A phenylalanine on a helix of the BAZ1A bromodomain marks this binding site, with acidic residues along its own helix and a second helix running alongside. The binder is an antibody Fv. Nothing here was measured: every structure and every outcome comes from a computational prediction.

Target sequence: GGVHELSAFEQLVVELVRHDDSWPFLKLVSKIQVPDYYDIIKKPIALNIIREKVNKCEYKLASEFIDDIELMFSNCFEYNPRNTSEAKAGTRLQAFFHIQAQKL

Starting antibody: VH: QVQLQESGPGLVKPSQTLSLTCTVSGGSIDSGYSWHWIRQHPGKGLEWIGSIYYSGRTDYNPSLKSLVTISADTSKNQFSLKLSSVTAADTAVYYCARGPYTSDHYYMDVWGQGTTVTVSS VL: DIQMTQSPSSVSASVGDRVTITCKASQSISSYVAWYQQKPGKAPEPLIYDASYLYSGVPSRFSGSGSGTDFTLTISSLQPEDFATYYCQQANSFPLTFGQGTKLEIK

Predicted structure:
């Protein structure tokens, strides 16, 4: 915790949002556009929500922040078959995230 | 930090079912991670047994086929291994482990301490 | 099943030496290799994922490289605490498989 750690969380989220493969993760999946999503995914989360949680100082530990980002990717892989554009984007962004998370 | 601890009997008789439990602390089993069982045979190294995911899906080593069941109890923050019809070949140190859930590749970033199981006839 | 063959099976080296351990996959696994260190009586500890990336807290003297079928773990300047057995693991496909291990002994 502390100001330095919160700045690191903010910086990491910004890097994820700027990445070319962030598009499936920017906002929660629309129930109207994807009606069955919320029948399968019980703990939805997206980058805009994680960023808001950082801004509200809701993460007490780096592990809590990391867990939310990992959940975001895991939901993508659980819902989307391996060969979809969403799953491929998730794989690349998760790899990028794992590199960036070493700075925490 | 997340910690994993194996528990269960250290001695099992041949043909019985081996039951082990991994207790997760410092984190939640229904976080978006993969949860693994790995064993280490005396002098032979490491063998992946299977995995359970936060969603409840499982994958098993084909060499163990229908002998293995991995399950989770989110209310106790535990996941468990059952291996039926054991023989002396199942004598090993059994580890539970965690890793990121991915679409196609799996690494273990946290390991339990391990528990020794001897199958004695 | 993808076989992971490590060499050497054991190596004896002095503090300060450069040590290289290799791992060969029976078919291409891209970069999907992890390395683990196991000290006697202890659980394996993660060192490297995705062939070349160090986990947090792993000393910078450890490095990994490779792609396809041939992978290496290098310790640039061996320290006394590096006495251990090292395992590679392919993470490309199920069943996940490990190399047979390389025992590093320090003179």
């Amino acid at each position: 915790g502390g100001v330095h750690e919160l700045s690191a969380f903010e910086q990491l989220v910004v890097e994820l949002v700027r990445h070319d493969d962030s598009w499936p993760f920017l906002k929660l999946v629309s129930k109207i556009q994807v009606p069955d999503y919320y029948d399968i995914i019980k703990k939805p989360i997206a980058l805009n929500i994680i960023r808001e949680k950082v801004n509200k100082c809701e993460y007490k530990l780096a592990s809590e922040f990391i867990d939310d980002i990992e959940l975001m990717f895991s939901n993508c892989f659980e819902y989307n078959p391996r060969n979809t554009s969403e799953a491929k984007a998730g794989t690349r962004l998760q790899a990028f995230f794992h590199i960036q998370a070493q700075k925490l | 930090q997340v910690q994993l601890q194996e528990s269960g009997p250290g001695l099992v008789k041949p043909s019985q079912t081996l039951s082990l439990t991994c207790t997760v602390s410092g984190g939640s089993i229904d976080s978006g991670y993969s949860w693994h069982w790995i064993r280490q045979h005396p002098g032979k190294g490491l063998e992946w047994i299977g995995s359970i995911y936060y969603s409840g899906r499982t994958d098993y080593n084909p060499s163990l086929k229908s002998l293995v069941t991995i399950s989770a109890d989110t209310s106790k923050n535990q996941f468990s291994l059952k291996l039926s019809s054991v023989t002396a070949a199942d004598t090993a140190v059994y580890y539970c482990a965690r890793g990121p859930y991915t679409s196609d590749h799996y690494y273990m970033d946290v390991w339990g301490q391990g528990t020794t199981v001897t199958v004695s006839s | 099943d993808i076989q992971m063959t490590q060499s050497p099976s054991s190596v004896s080296a002095s503090v300060g030496d450069r040590v290289t351990i290799t791992c060969k996959a029976s078919q291409s696994i891209s970069s999907y290799v992890a390395w683990y260190q196991q000290k006697p009586g202890k659980a394996p500890e993660p060192l490297i994922y995705d062939a070349s990336y160090l986990y947090s807290g792993v000393p910078s003297r450890f490095s990994g490289s490779g792609s396809g079928t041939d992978f290496t773990l290098t310790i640039s300047s061996l320290q006394p605490e590096d006495f251990a057995t090292y395992y590679c693991q392919q993470a490309n496909s199920f069943p996940l498989t490990f190399g047979q291990g390389t025992k590093l002994e320090i003179k």

H: and L: mark the antibody's heavy and light chains, and residues without a prefix belong to the target. Numbering is sequential along each chain.

At the start, CDR-H1 and CDR-H2 follow the acidic helix from D67 to E78, while H:D30 forms a salt bridge with K43. CDR-H3 reaches the phenylalanine, F77, and the second helix at T91, Q94 and H98. The light chain meets H98, I99 and Q102. Each step is compared with the baseline, the best design so far, and its substitutions carry forward only if it becomes the new baseline.

Q: What does H:H105Y + L:D50S do, when H:H105 only grazes T91 and L:D50 has no lasting contact?

A: The pair is computed to be strongly unfavorable. H:Y105 brushes T91, Q94, A95 and H98 without settling against any of them, and L:S50 stays clear of the target. The larger ring may fit poorly here, though neither substitution is tested alone.

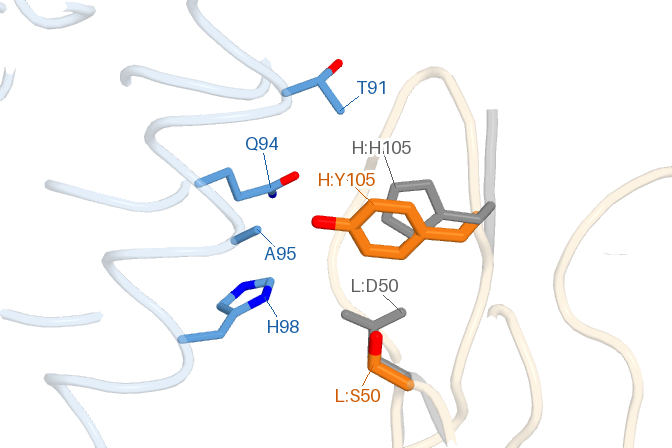
H:H105Y + L:D50S with T91, Q94, A95 and H98, showing old side chains in gray, new ones in orange and target residues in blue. In every panel, a dashed line is a polar contact in that particular model; only those that persist from model to model count as bonds in the text.

Q: What if L:D50W puts a large ring in place of that unengaged aspartate?

A: Predicted binding is about the same. L:W50 rests against A95, so a large side chain can reach the target from here, but this contact brings no clear benefit.

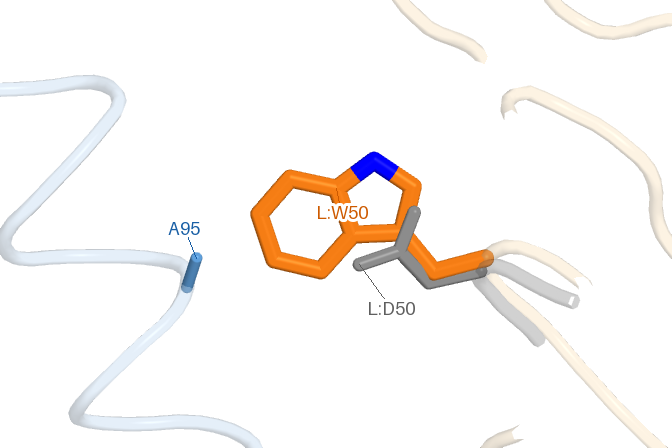
L:D50W beside A95.

Q: How does H:S31A + H:S34Y + L:D50A fare? Of the old residues, only H:S31 reaches the target, lightly touching D67.

A: The set is computed to be roughly neutral. H:A31 sits against D67 and H:Y53 gains a hydrogen bond to S74, while H:G32 and H:Y54 lose theirs to that serine. The gains and losses may cancel.

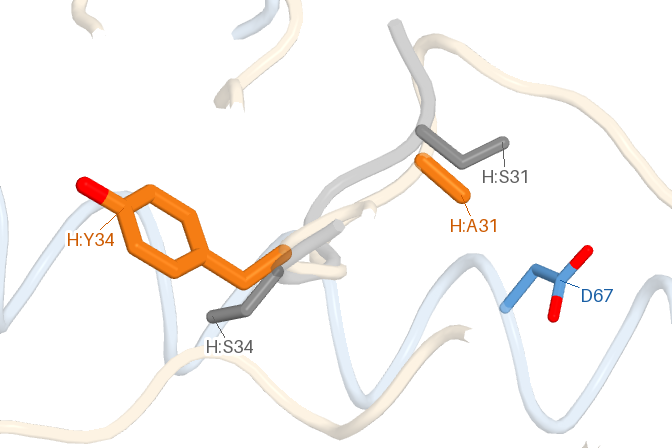
H:S31A + H:S34Y with D67.

Q: What happens with H:Y54F + H:Y101T? H:Y54 lies against L71 and hydrogen-bonds to S74 and N75, while H:Y101 covers S74 and bonds to E78 and, through its backbone, Q94.

A: This design is predicted to bind more weakly. H:F54 contacts K43 and L71 but makes no hydrogen bonds, and H:T101 loses E78. Tyrosine probably suits this polar helix by offering both a ring and a hydroxyl, although the cost cannot be divided between the positions.

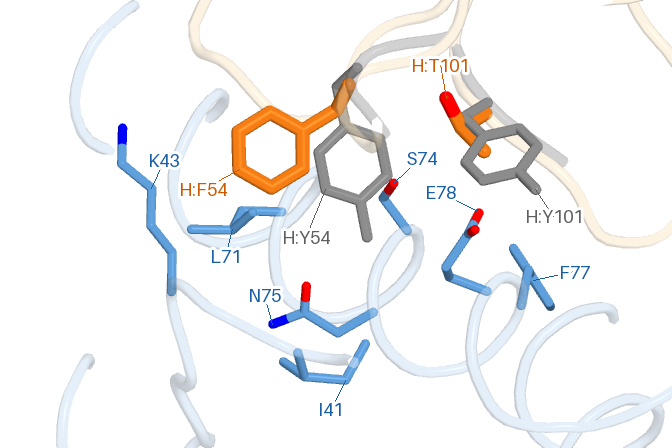
H:Y54F + H:Y101T with target residues including K43, L71, S74, N75 and E78.

Q: What comes of H:S34G + L:D50S, at positions with no stable target contact?

A: The pair is computed to be favorable and becomes the baseline. Neither new residue engages the target, so the contacts do not explain the gain.

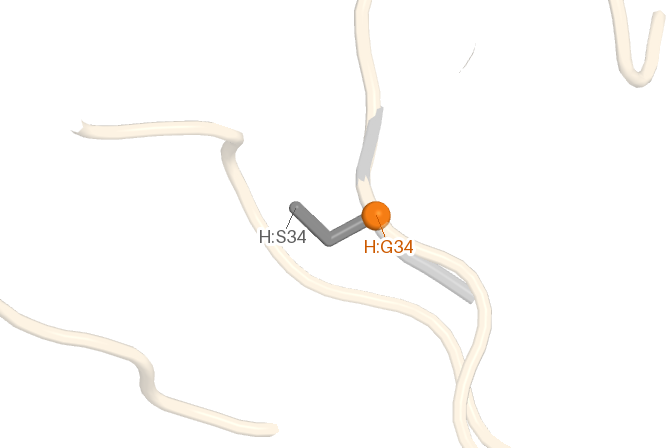
H:S34G, with no target residue near enough to draw.

Q: What about H:G34S + H:R98K + H:S103A? H:G34 is away from the target, H:R98 grazes D67, and H:S103 rests on F77 with a backbone hydrogen bond to R82.

A: This is expected to be a slightly stronger binder, and it is carried forward. H:A103 keeps F77 but loses the bond to R82, which H:D104 now leans against. H:S34 and H:K98 make no lasting contact, and the source of the small gain is unclear.

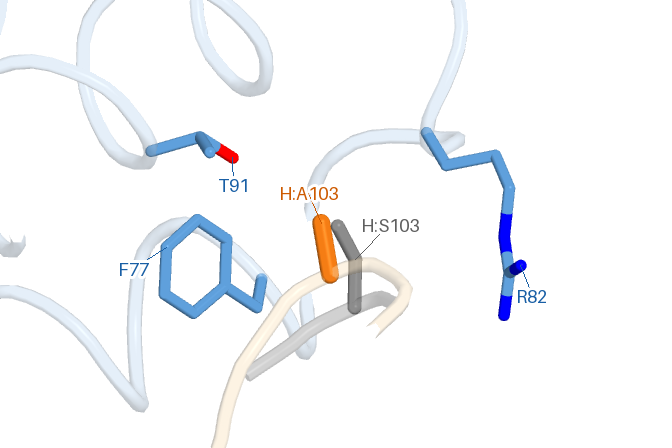
H:S103A with F77, R82 and T91.

Q: How does H:K98R + H:T102Y + H:A103S compare? H:K98 is free of the target, H:T102 skims F77 and Q94, and H:A103 sits on F77.

A: The design is predicted to bind far more weakly. H:Y102 presses against Q94 and hydrogen-bonds to H98, while H:R98 brushes D67 and H:S103 stays on F77. As the other substitutions restore starting residues, bulk at H:102 is the likeliest problem, despite its new contacts.

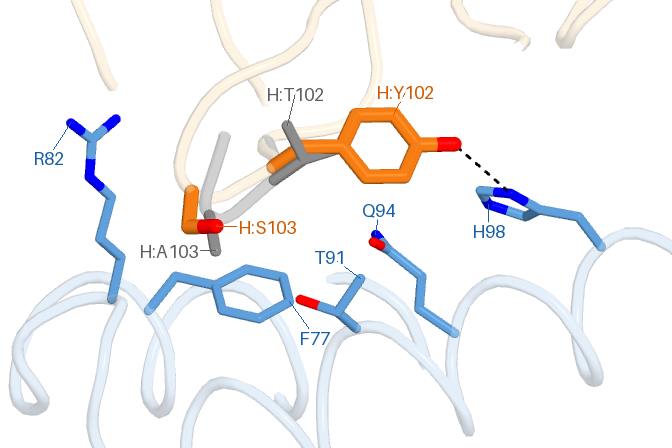
H:T102Y + H:A103S with F77, R82, T91, Q94 and H98.

Q: And H:K98R + H:A103S + H:H105Q, which repeats those reversions and replaces the histidine that grazes T91?

A: A weaker binder is expected. H:S103 gains a hydrogen bond to T91, but H:Q105 has no steady partner and H:D104 comes away from R82. Those losses may outweigh the new bond.

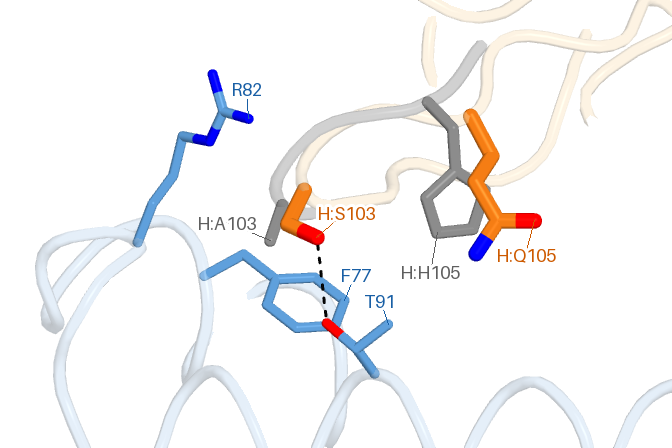
H:A103S + H:H105Q with F77, R82 and T91.

Q: What does H:K98R + H:A103G + H:H105R do at the same positions, where H:A103 meets F77 and H:H105 approaches T91?

A: It is computed to be very unfavorable. H:G103 hardly reaches F77. H:R105 bonds to T91 but lies against R82, another positive charge, and H:Y54 loses its bonds to the backbone of S74 and N75. Charge repulsion and lost cover on F77 are both plausible causes.

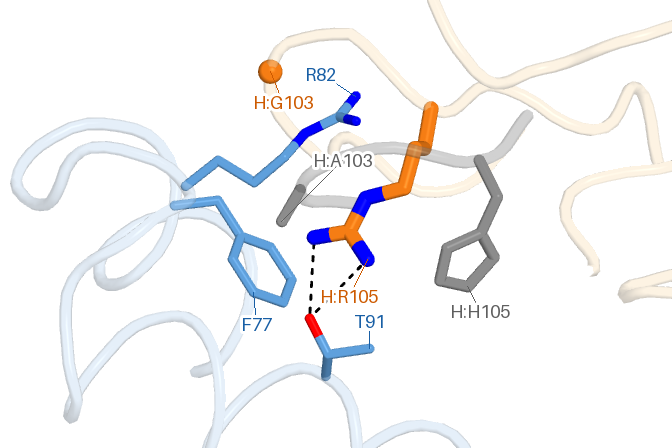
H:A103G + H:H105R with F77, R82 and T91.

Q: What is the effect of H:K98R + H:A103S + L:Y32W, where only H:A103, on F77, starts in contact?

A: The variant is predicted to bind more weakly. Neither H:R98 nor L:W32 engages the target. Again H:S103 bonds to T91 while H:D104 leaves R82, which suggests that the shared reversions may carry some of the cost in this baseline.

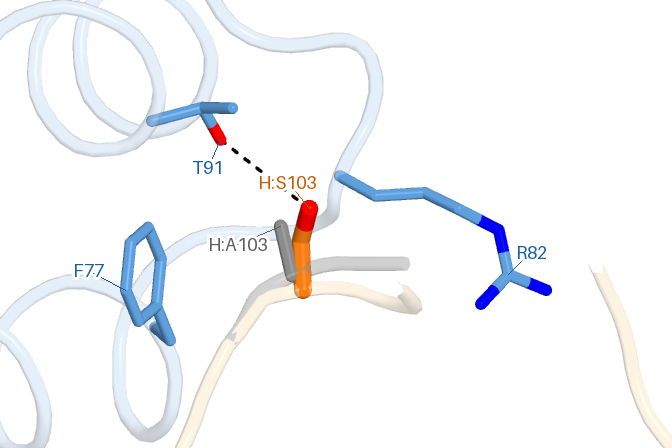
H:A103S beside F77, R82 and T91.

Q: What follows from H:S31Y + H:S34T + H:Y53R + H:A103S? H:S31 skims D67, H:A103 lies on F77, and the others have no regular contact.

A: This step is computed to be favorable and sets a new baseline. H:Y31 spreads over D67 and L71, H:S103 bonds to T91, and H:Y101 settles against E78, though H:G32 loses its bond to S74. H:T34 and H:R53 stay off the target. The added aromatic surface at H:31 is a reasonable explanation, but it is not isolated.

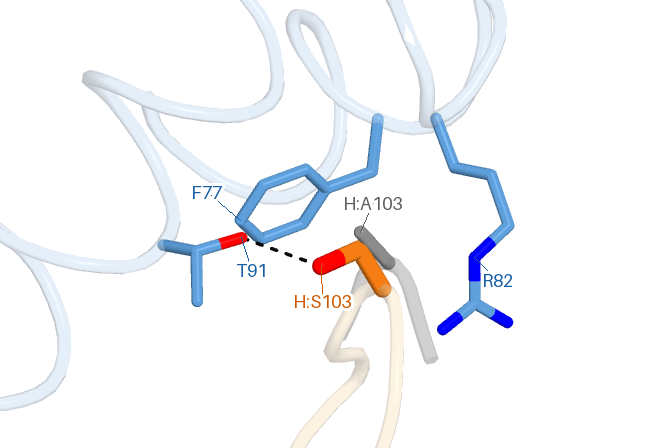
H:A103S with its neighbors F77, R82 and T91.

Q: How does H:Y101N + H:T102R turn out? H:Y101 spans S74, F77 and E78 and bonds to E78 and Q94, whereas H:T102 only brushes F77 and Q94.

A: It is expected to be a much weaker binder. H:N101 hydrogen-bonds to E70, S74 and Q94, and H:R102 to Q94 and H98. However, the antibody shifts, H:Y33 loses its bond to D67 and its contact with E70, and H:P100 leaves H98. The new polar contacts apparently cannot replace the fit of the original loop.

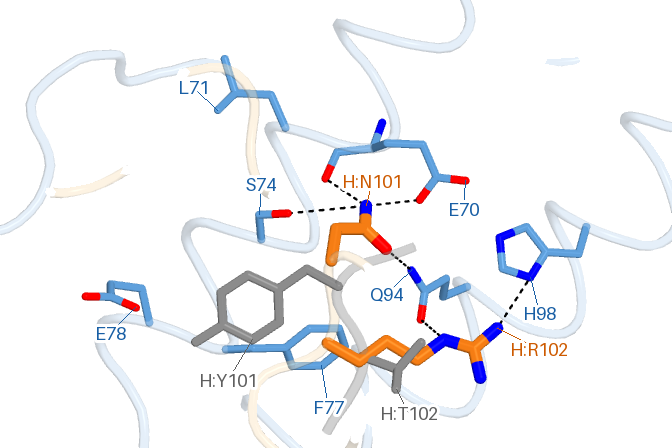
H:Y101N + H:T102R with target residues including E70, S74, F77, E78, Q94 and H98.

Q: What if H:S103T alone adds a methyl group to the serine that touches F77 and bonds to T91?

A: The design is predicted to bind more tightly and becomes the baseline. H:T103 keeps those contacts, lies against R82 and bonds to it through the backbone. Nearby, H:T102 and H:H105 gain hydrogen bonds to Q94. Threonine retains the hydroxyl, and its branch probably fills space and steadies the loop.

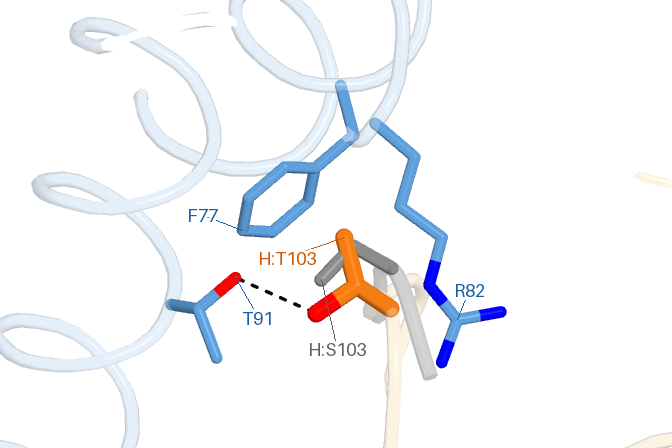
H:S103T with F77, R82 and T91.

Q: What about H:D59E + H:K98R + H:T103S? H:D59 and H:K98 are unengaged, while H:T103 holds F77, R82 and T91.

A: The combination is computed to be unfavorable. H:E59 stays clear and H:R98 grazes D67. H:S103 lets go of R82, and the bonds from H:T102 and H:H105 to Q94 disappear, supporting the idea that threonine organizes this loop.

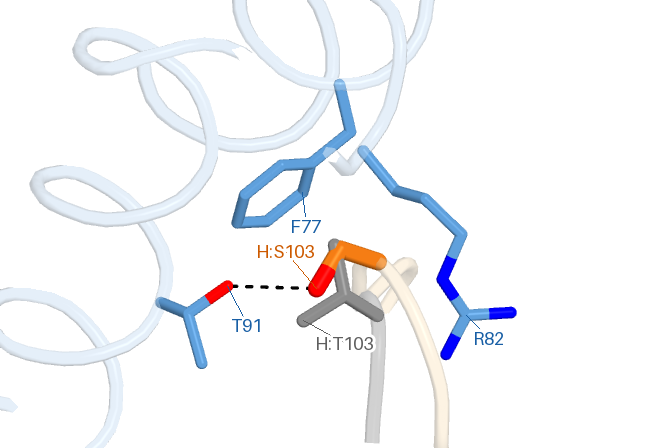
H:T103S with F77, R82 and T91.

Q: What does H:D59E + L:S50Y do, given that neither old residue stays in touch with the target?

A: The pair is predicted to bind far more weakly. Neither new side chain finds a partner, yet the antibody moves. H:R53 gains a salt bridge to E78 while H:Y33 loses D67 and E70. That loss may be the cost, but the contacts do not show what causes the movement.

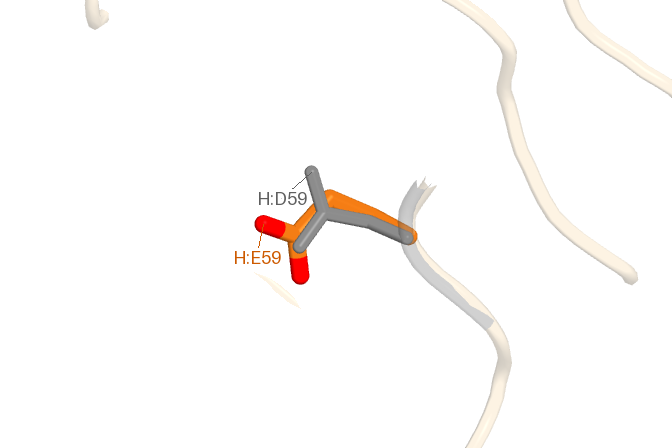
H:D59E, with the old binder laid onto the new pose and no target residue close enough to draw.

Q: And H:D59E + H:K98R, again replacing residues without stable contacts?

A: Computed binding is essentially unchanged, and the baseline stays. H:E59 remains free. H:R98 forms a salt bridge with D67 and H:Q1 reaches L61 and S63, but H:T102 and H:H105 lose their bonds to Q94, perhaps an even trade.

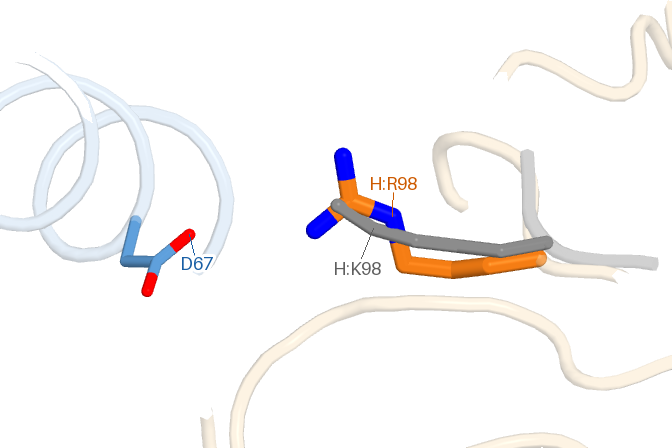
H:K98R beside D67.

Q: How does H:R57N fare, when the arginine lightly touches F77 and E78 in this baseline?

A: A weaker binder is expected. H:N57 hydrogen-bonds to E78, while L:Y49 no longer rests against H98. A positive charge near the acidic E78 may be worth more than a neutral hydrogen bond, even without close contact.

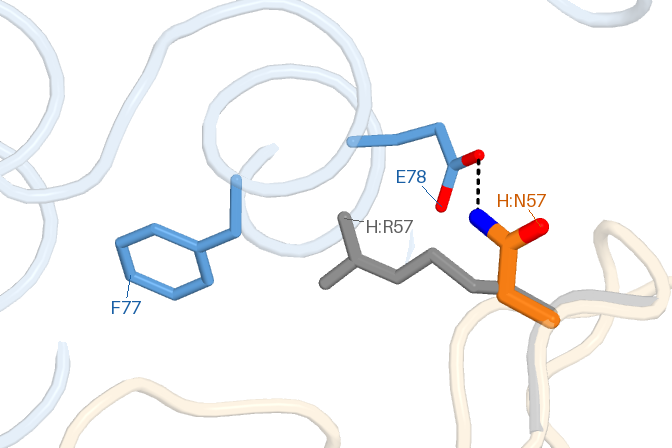
H:R57N with F77 and E78.

Q: What results from H:G27H + H:D59E + L:S50Y, all at positions that currently stand off the target?

A: The set is computed to be strongly unfavorable. H:H27 lies against D67 and bonds to it, while H:E59 and L:Y50 remain unengaged. As with H:D59E + L:S50Y before, the antibody shifts and H:Y33 loses D67 and E70, so the histidine is probably not the cause.

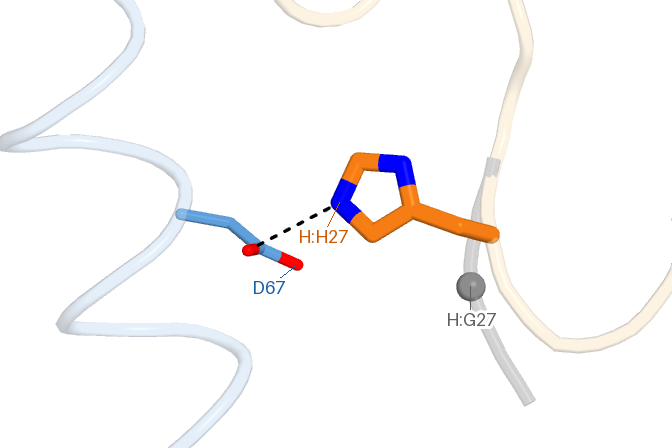
H:G27H beside D67.

Q: What does L:S50Y do by itself, replacing a serine with no lasting contact?

A: It is predicted to bind slightly more tightly and is kept. L:Y50 rests against I99, a hydrophobic partner that plausibly suits its ring. The earlier large losses therefore seem to come from combining it with H:D59E, which is tolerated alongside H:K98R. The contacts do not explain this interplay.

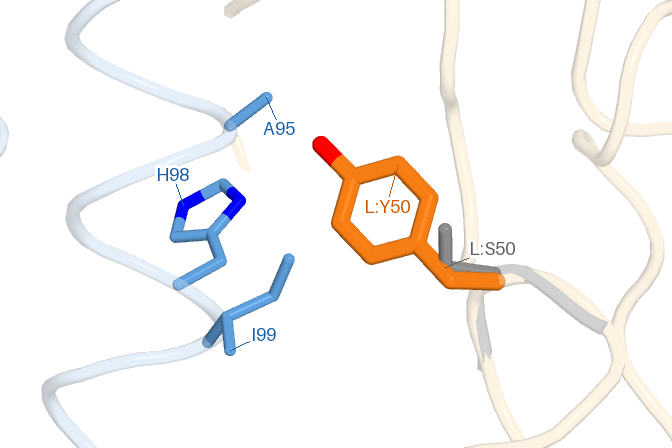
L:S50Y with A95, H98 and I99.

The best design overall carries H:S31Y + H:S34T + H:Y53R + H:R98K + H:S103T + L:D50Y. It is predicted to bind far more tightly than the starting antibody, and its interface is modelled with confidence.

Final antibody: VH: QVQLQESGPGLVKPSQTLSLTCTVSGGSIDYGYTWHWIRQHPGKGLEWIGSIRYSGRTDYNPSLKSLVTISADTSKNQFSLKLSSVTAADTAVYYCAKGPYTTDHYYMDVWGQGTTVTVSS VL: DIQMTQSPSSVSASVGDRVTITCKASQSISSYVAWYQQKPGKAPEPLIYYASYLYSGVPSRFSGSGSGTDFTLTISSLQPEDFATYYCQQANSFPLTFGQGTKLEIK

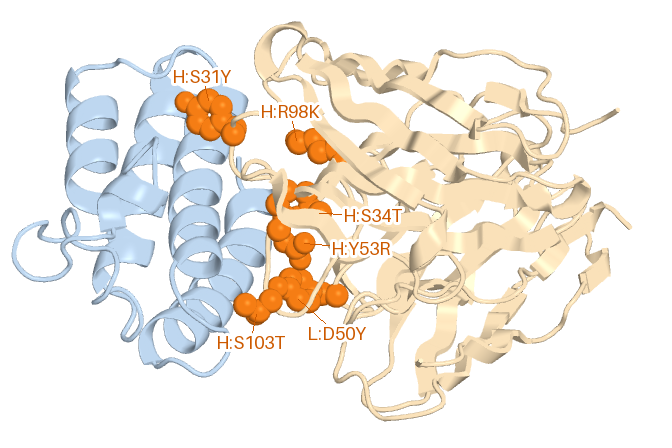
The whole final complex, with the target in pale blue, the binder in pale orange and side chains that differ from the start as orange spheres.

Along the acidic helix, the predictions favor tyrosines that supply both surface and hydrogen bonds: H:Y31 and H:Y33 around D67, H:Y54 at L71, S74 and N75, and H:Y101 across S74, F77 and E78. Complementary charges flank them, with H:D30 facing K43 and H:R57 facing E78. Beside F77, R82 and T91, the preference is for threonine at H:103, the clearest gain from a single substitution. On the second helix, H:T102 and H:H105 provide modest polar side chains for Q94 and H98, while L:Y49, L:Y50 and L:Y53 cover H98, I99 and Q102 with aromatic rings.

The predictions disfavor asparagine in place of the charged H:R57. On the evidence of combined substitutions, they also argue against giving up the tyrosines at H:54 and H:101, adding bulk at H:102, placing glycine at H:103, replacing H:H105 (including with a positive charge beside R82), and pairing H:E59 with L:Y50. Designs that gain hydrogen bonds but shift H:Y33 from its place on D67 and E70 are consistently predicted to bind much more weakly.